The surface covered by this binder was a stretch of helices and the proline-rich N-terminal tail of ribonuclease VapC, from an unclassified Chloroflexota bacterium.

The target sequence: MPNIPPLPKPSSPSAPESVNEKIKAYVLDSHARLALLQREVGQERVAGLIELAHKQKAALYISLINWGEIFYIVARRQNAKVAKELMQDIEKLPLALAEVNRARVQAAAEVKSKYPVSYADAFAVALAREYGALLVTGDPEFKAVEKMVSILWLGD

The starting 90-residue minibinder: GKKTIIQEYEYIVPKDGASYYIILITLHLYMSMPPGVEINPVNKDDDDDDYREYESEDGDVKVKITREPYSDEEERIRVRIVIIEEEEDN

Here is the predicted structure of the unmutated complex.
């Protein structure tokens, strides 16, 4: 029997605190986004960040590599047609798609050489370092990179 | 014989971000279906933000997502999932 847990109801403090600080930057990894959208707490945090970005109070980024991971994970679970349509929906979100270039590949490779993360996750880590951003994840494997990047945990 | 299971969900969301919540709900649905159950859009109109409908290949799972006013600053999103199953002892 399908058990489709509900998305959490947004509360007034669903977004990070509304402070009059300079805009904060956040990088979303593909694994945390997909896994945490299936869990109530992560859904609230991601929805809150999207709302802040819509209001231009936060900058959200995702690496093109992690964008591609969303596609193939959805295509495997559903099909390629559905995945293509969903990726068009995702492009409507206030989420900046960070292109891949030589410098970003090198930065990700350096992360991969030093830390036990997947190569795709290394792109998220490197991008967070590039922007001085918080890496948004619920995947405990990212604990290994806490010395390198600040993490906003989606499971707390 | 067959039985019908109905699951209903309601979300009260800010108006100016309601389309973003619809996208997140859609992703959640795609990732939450049991193995082997694929749902596809039914009669989707790109200009129709108030309604999304999905159906499995065999018609045994149907999903409807609607948006409606709730207050001056909020919208209600409703998700209705209808599942048709064979009974265990038939």
């Amino acid at each position: 029997m399908p058990n489709i847990p509900p998305l959490p109801k947004p509360s007034s403090p669903s977004a990070p605190e509304s402070v009059n600080e300079k805009i904060k930057a956040y990088v979303l990894d593909s694994h945390a986004r997909l896994a945490l959208l299936q869990r109530e707490v992560g859904q609230e945090r991601v929805a809150g960040l999207i709302e802040l970005a819509h209001k231009q109070k936060a900058a959200l980024y995702i690496s093109l590599i992690n964008w591609g991971e969303i596609f193939y994970i959805v295509a495997r679970r559903q099909n390629a047609k559905v995945a293509k349509e969903l990726m068009q929906d995702i492009e409507k979100l206030p989420l900046a798609l960070a292109e891949v270039n030589r410098a970003r590949v090198q930065a990700a490779a350096e992360v991969k050489s030093k830390y036990p993360v997947s190569y795709a996750d290394a792109f998220a880590v490197a991008l967070a370092r590039e922007y001085g951003a918080l890496l948004v994840t619920g995947d405990p494997e990212f604990k290994a990179v806490e010395k390198m990047v600040s993490i906003l945990w989606l499971g707390d | 014989g067959k039985k019908t299971i109905i699951q209903e969900y309601e979300y009260i969301v800010p108006k100016d971000g309601a389309s973003y919540y619809i996208i997140l709900i859609t992703l959640h649905l795609y990732m939450s279906m049991p193995p082997g159950v694929e749902i596809n859009p039914v009669n989707k109109d790109d200009d129709d933000d108030d309604y999304r409908e999905y159906e499995s290949e065999d018609g045994d799972v149907k999903v409807k997502i609607t948006r409606e006013p709730y207050s001056d600053e909020e919208e209600r999103i409703r998700v209705r999932i209808v599942i048709i199953e064979e009974e265990e002892d038939n």

Every structure and outcome here was predicted by a model, and none was measured. A script made each step's mutations in the parent sequence, the best design so far. Mutated residues were always the binder's, and the partners they touched were the target's.

We began with isoleucine 12 to tyrosine and glutamate 38 to threonine. Ile12 had grazed target Pro10, while Glu38, in a loop, lay against Gln78 and hydrogen-bonded to Asn79. From what the model said, the pair likely diminished binding. Tyr12 still only grazed Pro10, and Thr38 lost the hydrogen bond, perhaps for lack of reach.

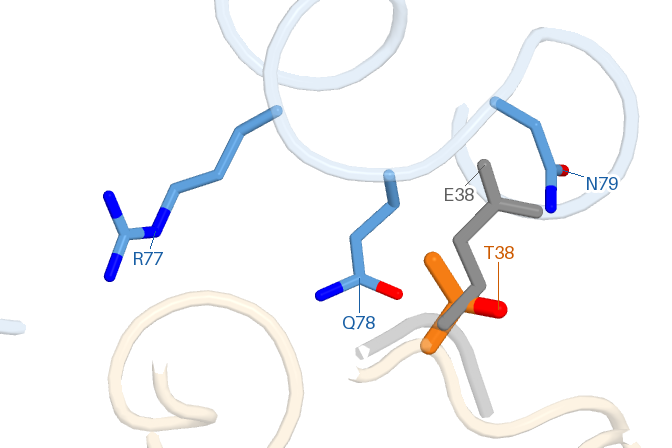
Glutamate 38 to threonine near Gln78 and Asn79, with the old side chain gray, the new one orange and target residues blue. Throughout, dashed lines are the polar contacts of just the one model drawn; only those that persist from model to model count as bonds in the text.

Next came glutamine 7 to serine and leucine 29 to tyrosine. Gln7 had brushed target Pro2 and Ile4; helical Leu29 had no steady partner. The takeaway: predicted binding deteriorated sharply. Ser7 lost touch and Tyr29 met Ile4, which hardly explained so large a drop.

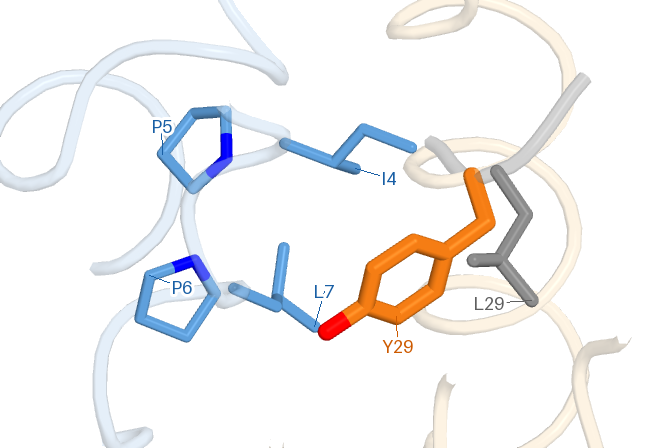
Leucine 29 to tyrosine beside target Ile4 through Leu7.

Step three combined serine 19 to asparagine, histidine 28 to asparagine, methionine 31 to glutamate and asparagine 40 to serine. Ser19 had no regular partner, His28 touched target Leu7, Leu37 and Gln38, Met31 nestled against Leu34, Ile73, Val74 and Arg77, and Asn40 hydrogen-bonded to Asn79. The model suggested these might render the binder more potent, and they were carried forward. Asn19 reached Lys92, Asn28 only skimmed Leu7, Glu31 hydrogen-bonded to Gln78, and Ser40 kept the Asn79 bond. A polar end to the binder's helix may have suited this polar patch, though no mutation was isolated.

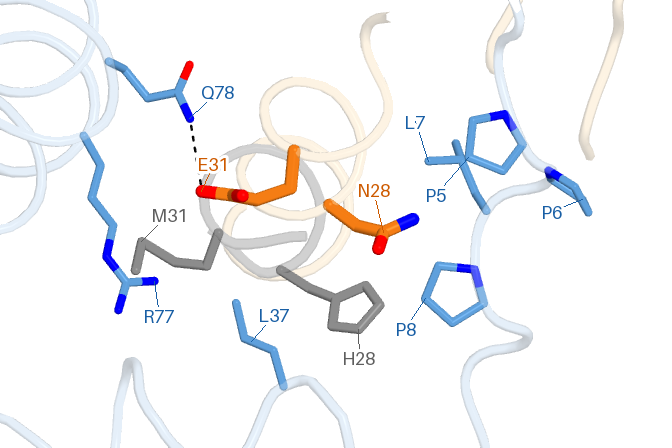
Histidine 28 to asparagine and methionine 31 to glutamate, with target Leu7, Leu37, Arg77 and Gln78.

Then came glutamine 7 to glutamate, proline 34 to leucine, isoleucine 65 to valine and glutamate 74 to leucine, all at positions then lacking steady target contact. My guess from the prediction was that they greatly weakened binding. The model could not place the binder confidently, and the old contacts offered no explanation.

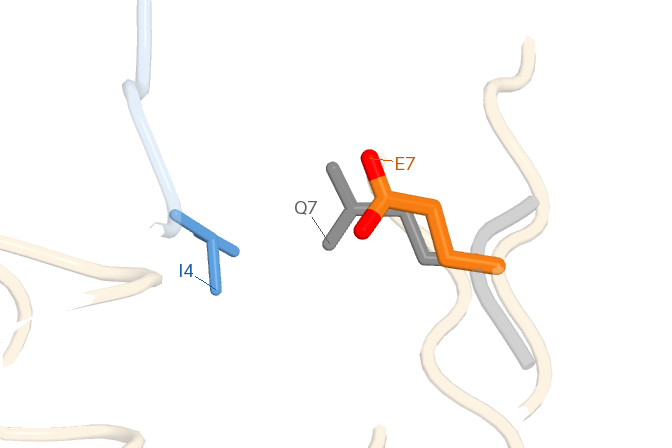
Glutamine 7 to glutamate near target Ile4, with the variant laid onto the earlier pose.

Step five tried leucine 24 to isoleucine, leucine 29 to threonine, aspartate 49 to asparagine and glutamate 85 to alanine. Leu24 had rested on target Gln43, Leu29 had no consistent partner, Asp49 formed a salt bridge with Lys92, and Glu85 grazed Met1. By the model's account, binding likely diminished greatly. No reliable pose emerged. Removing that charge, or putting beta-branched residues into a helix, could have been responsible.

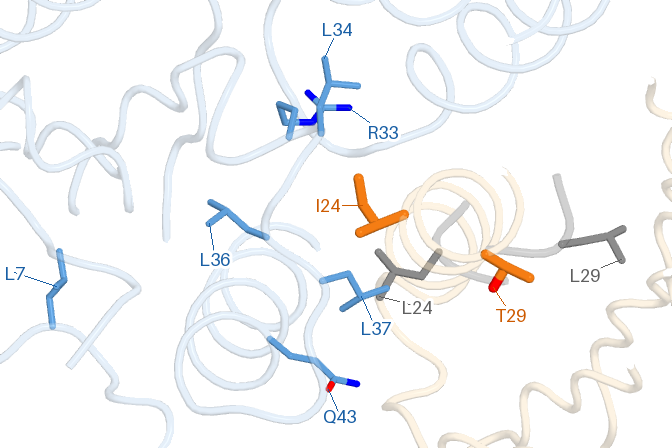
Leucine 24 to isoleucine and leucine 29 to threonine, with target Leu7, Leu37 and Gln43.

Step six made glycine 17 to isoleucine and tyrosine 30 to methionine. Gly17, in a loop, had scarcely reached target Glu51; Tyr30 lay on Gln78 and Val82 and hydrogen-bonded to Glu85. The takeaway: predicted binding improved, and both mutations joined the parent sequence. Ile17 spread across Pro10, Ala47, Ile50 and Glu51, while Met30 kept the packing without the hydrogen bond. Elsewhere, binder Glu31 gained a salt bridge to target Arg77, and binder Tyr21 bonded to the backbone of target Pro8. Covering nonpolar surface that glycine left open plausibly helped, though the mutations came together.

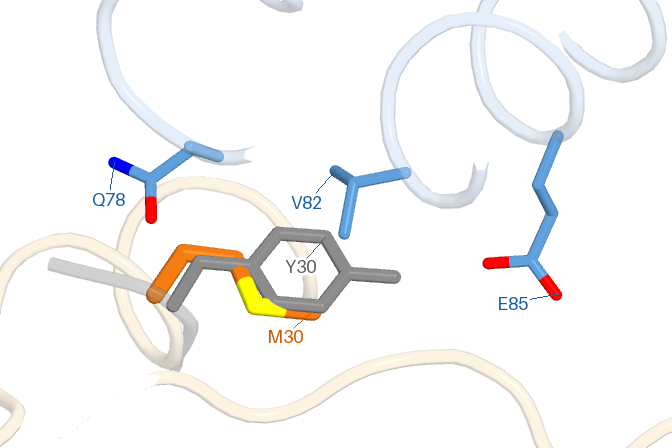
Tyrosine 30 to methionine against target Gln78, Val82 and Glu85.

Step seven brought methionine 30 to leucine, glutamate 31 to phenylalanine, glutamate 38 to asparagine and arginine 52 to lysine. Met30 had touched target Gln78 and Val82, Glu31 Arg77 and Gln78, and Glu38 Asn79; Arg52 paired with Glu85 and Asp89. The model suggested these might leave the binder less potent. Leu30 and Lys52 preserved the packing and salt bridges, but Phe31 merely leaned on Arg77 and Asn38 left Asn79. The lost polar bonds seemed the likeliest cost.

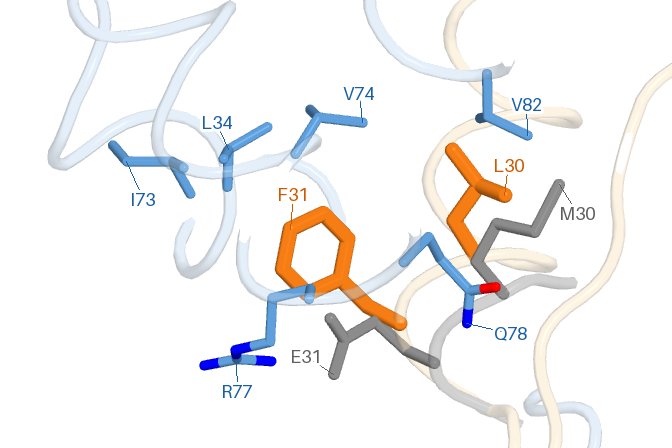
Glutamate 31 to phenylalanine and methionine 30 to leucine, with target Arg77, Gln78 and Val82.

Next were isoleucine 17 to methionine, tyrosine 20 to asparagine, isoleucine 25 to leucine and serine 40 to threonine. Ile17 had spanned target Pro10, Ala47, Ile50 and Glu51, Tyr20 covered Val46, Ala47 and Ile50, Ile25 touched Leu7, and Ser40 bonded to Asn79. My guess from the model was that binding weakened considerably. The binder shifted, Leu25 moved to Leu36, and Thr40 lost the hydrogen bond. Met17 and Asn20 both left Ala47, suggesting poorer coverage of that nonpolar patch.

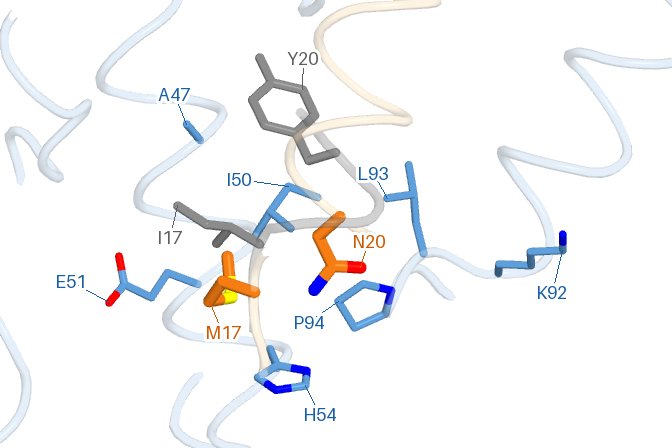
Tyrosine 20 to asparagine and isoleucine 17 to methionine, with target Ala47, Ile50 and His54.

Step nine paired tyrosine 54 to arginine with isoleucine 81 to phenylalanine, both on strands. Tyr54 had packed against and hydrogen-bonded to target Glu85, and Ile81 touched Pro2. From what the model said, binding likely fell steeply. Arg54 formed a salt bridge with Glu85 and Phe81 met Ile4, but the pose shifted. The bulkier ring may have displaced the target's tail.

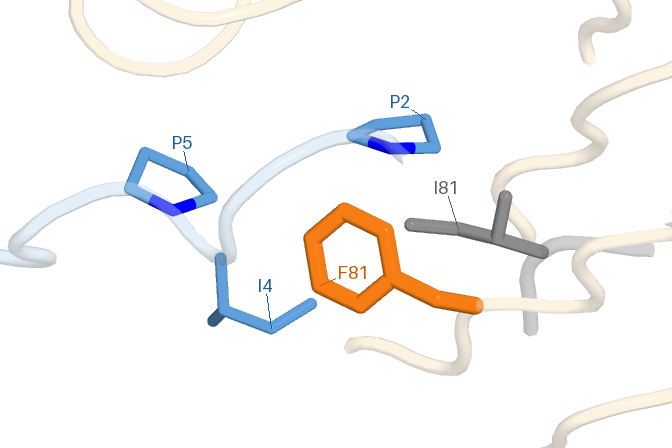
Isoleucine 81 to phenylalanine beside target Pro2, Ile4 and Pro5.

Then we saw tyrosine 21 to glutamine and glutamate 85 to aspartate. Tyr21 had lain on target Leu7 and bonded to the Pro8 backbone, while binder Glu85 brushed Met1. The takeaway: predicted binding deteriorated badly. The binder docked differently, with Gln21 skimming Gln43 and Ala47 and Asp85 making no steady contact. The tyrosine had probably helped hold the tail.

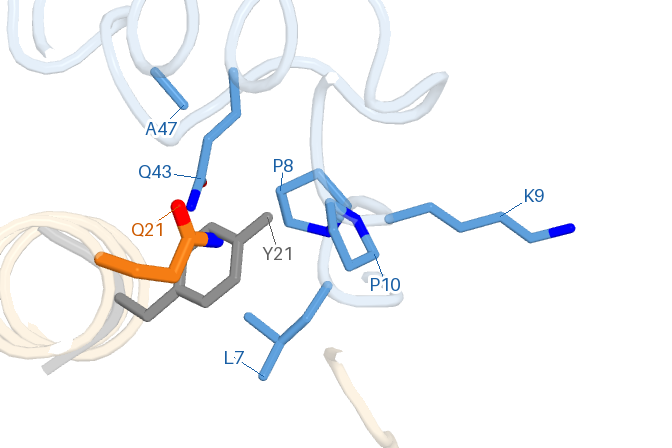
Tyrosine 21 to glutamine, with target Leu7, Pro8, Gln43 and Ala47.

Step eleven combined tyrosine 11 to phenylalanine, aspartate 16 to leucine, isoleucine 17 to histidine and tyrosine 20 to valine. Tyr11 had touched target Leu7, Asp16 sat against His54 near like-charged Glu51, and Ile17 and Tyr20 shared Ala47 and Ile50. The prediction was that these might render the binder far less potent. Phe11 kept Leu7, Leu16 removed the charge repulsion, and His17 bonded to Glu51. However, both His17 and Val20 left Ala47, perhaps outweighing those gains.

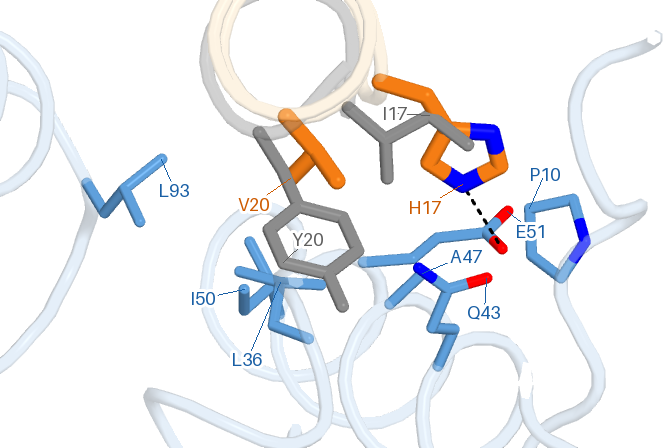
Tyrosine 20 to valine and isoleucine 17 to histidine, with target Ala47, Ile50 and Glu51.

Step twelve tried tyrosine 21 to alanine, glutamate 38 to aspartate, serine 40 to proline and aspartate 49 to isoleucine. Tyr21 had held target Leu7 and Pro8, Glu38 and Ser40 bonded to Asn79, and Asp49 paired with Lys92. My guess from the computation was that binding weakened severely. In a different pose, Ala21 grazed Leu36 and the others had no lasting contact. Probably too many anchors went at once.

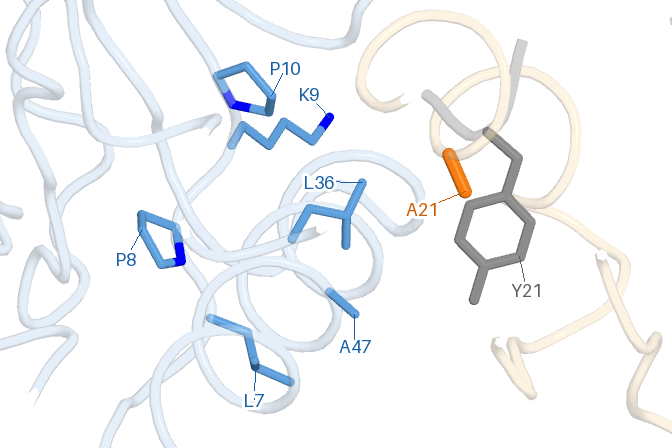
Tyrosine 21 to alanine, with target Leu7, Pro8 and Leu36.

Next came glutamate 31 to valine and glutamate 85 to valine. The former had bonded to target Arg77 and Gln78; the latter barely reached Met1. According to the model, binding likely diminished greatly. The binder settled differently, with Val31 against Leu34, Ile73 and Val74 and Val85 out of contact. The new packing apparently could not replace the polar bonds.

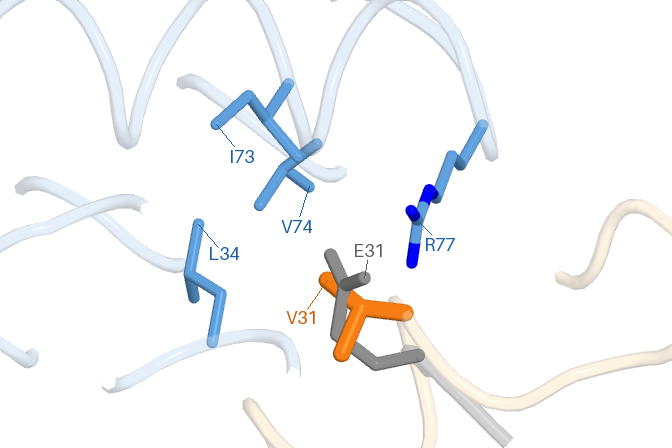
Glutamate 31 to valine near target Leu34, Ile73, Val74 and Arg77, with the old binder laid onto the new pose.

Step fourteen made glutamate 31 to leucine and tyrosine 54 to valine, whose partners had been target Arg77 and Gln78, and target Glu85, respectively. The takeaway: predicted binding deteriorated steeply. The pose slid, Leu31 met Leu34 and kept only a backbone bond to Arg77, and Val54 lost contact. Either loss of side-chain bonding could have mattered.

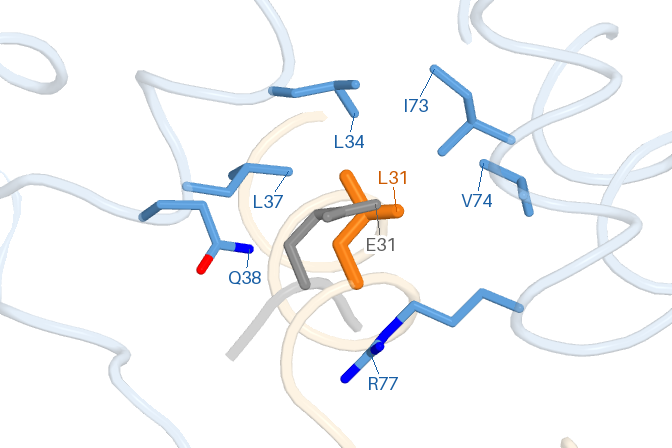
Glutamate 31 to leucine near target Leu34 and Arg77, with the old binder laid onto the new pose.

Step fifteen combined isoleucine 17 to serine, asparagine 19 to alanine, methionine 30 to tyrosine and glutamate 38 to aspartate. Ile17 had covered target Pro10, Ala47, Ile50 and Glu51, Asn19 touched Lys92, Met30 Gln78 and Val82, and Glu38 Asn79. The model suggested these might make the binder less potent. Ser17 bonded to Glu51 and Tyr30 to Glu85, but Ser17 left Pro10 and Ile50, Ala19 only grazed Leu93, and Asp38 lost contact. The shorter side chains probably gave up too much.

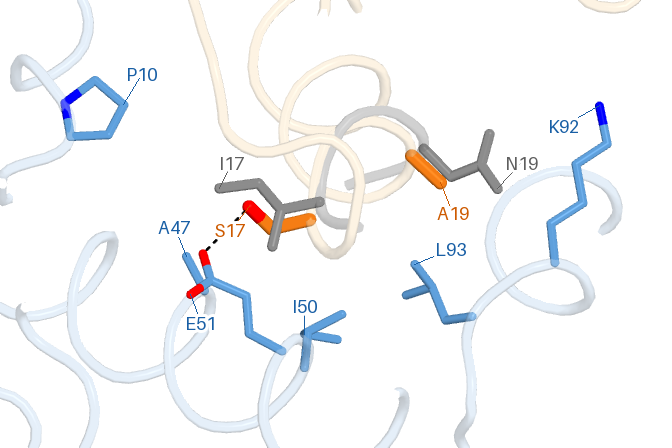
Isoleucine 17 to serine and asparagine 19 to alanine, with target Ile50, Glu51 and Lys92.

The best design was therefore that of step six, which also carried the mutations from step three. It had a confidently modelled interface and was predicted to bind far better than the start.

Its sequence: GKKTIIQEYEYIVPKDIANYYIILITLNLMESMPPGVEISPVNKDDDDDDYREYESEDGDVKVKITREPYSDEEERIRVRIVIIEEEEDN

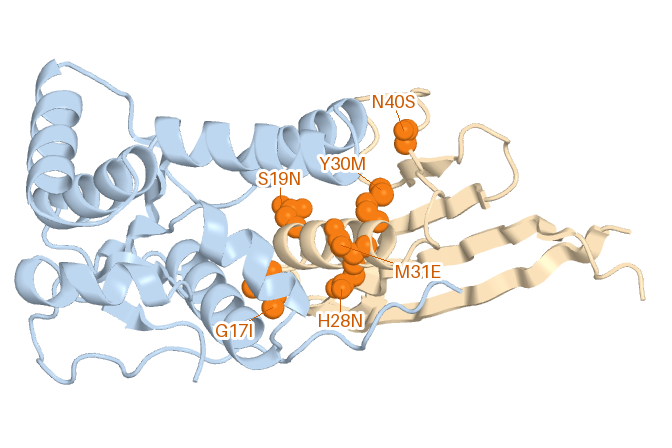
The final complex, with the target pale blue, the binder pale orange and side chains differing from the start as orange spheres.

So what did this target want? With the caution that mutations always came in groups, the predictions favored a nonpolar center with polar edges. Binder Ile17 and Tyr20 covered target Ala47 and Ile50, while the helix's Ile23, Leu24 and Leu27 lay across the target's Leu37, Leu86 and Leu93. Binder Tyr21 held the tail, and Met30 rested on target Val82.

At the edges, the predictions favored binder Glu31 facing target Arg77 and Gln78, and binder Glu38 and Ser40 bonding to target Asn79. They also kept binder Asp49 opposite target Lys92, and binder Arg52 and Tyr54 at the acidic patch around target Glu85. They argued against nonpolar residues at binder position 31, shorter ones at 38, polar ones at 17, and giving up the tyrosines at 20, 21 and 54.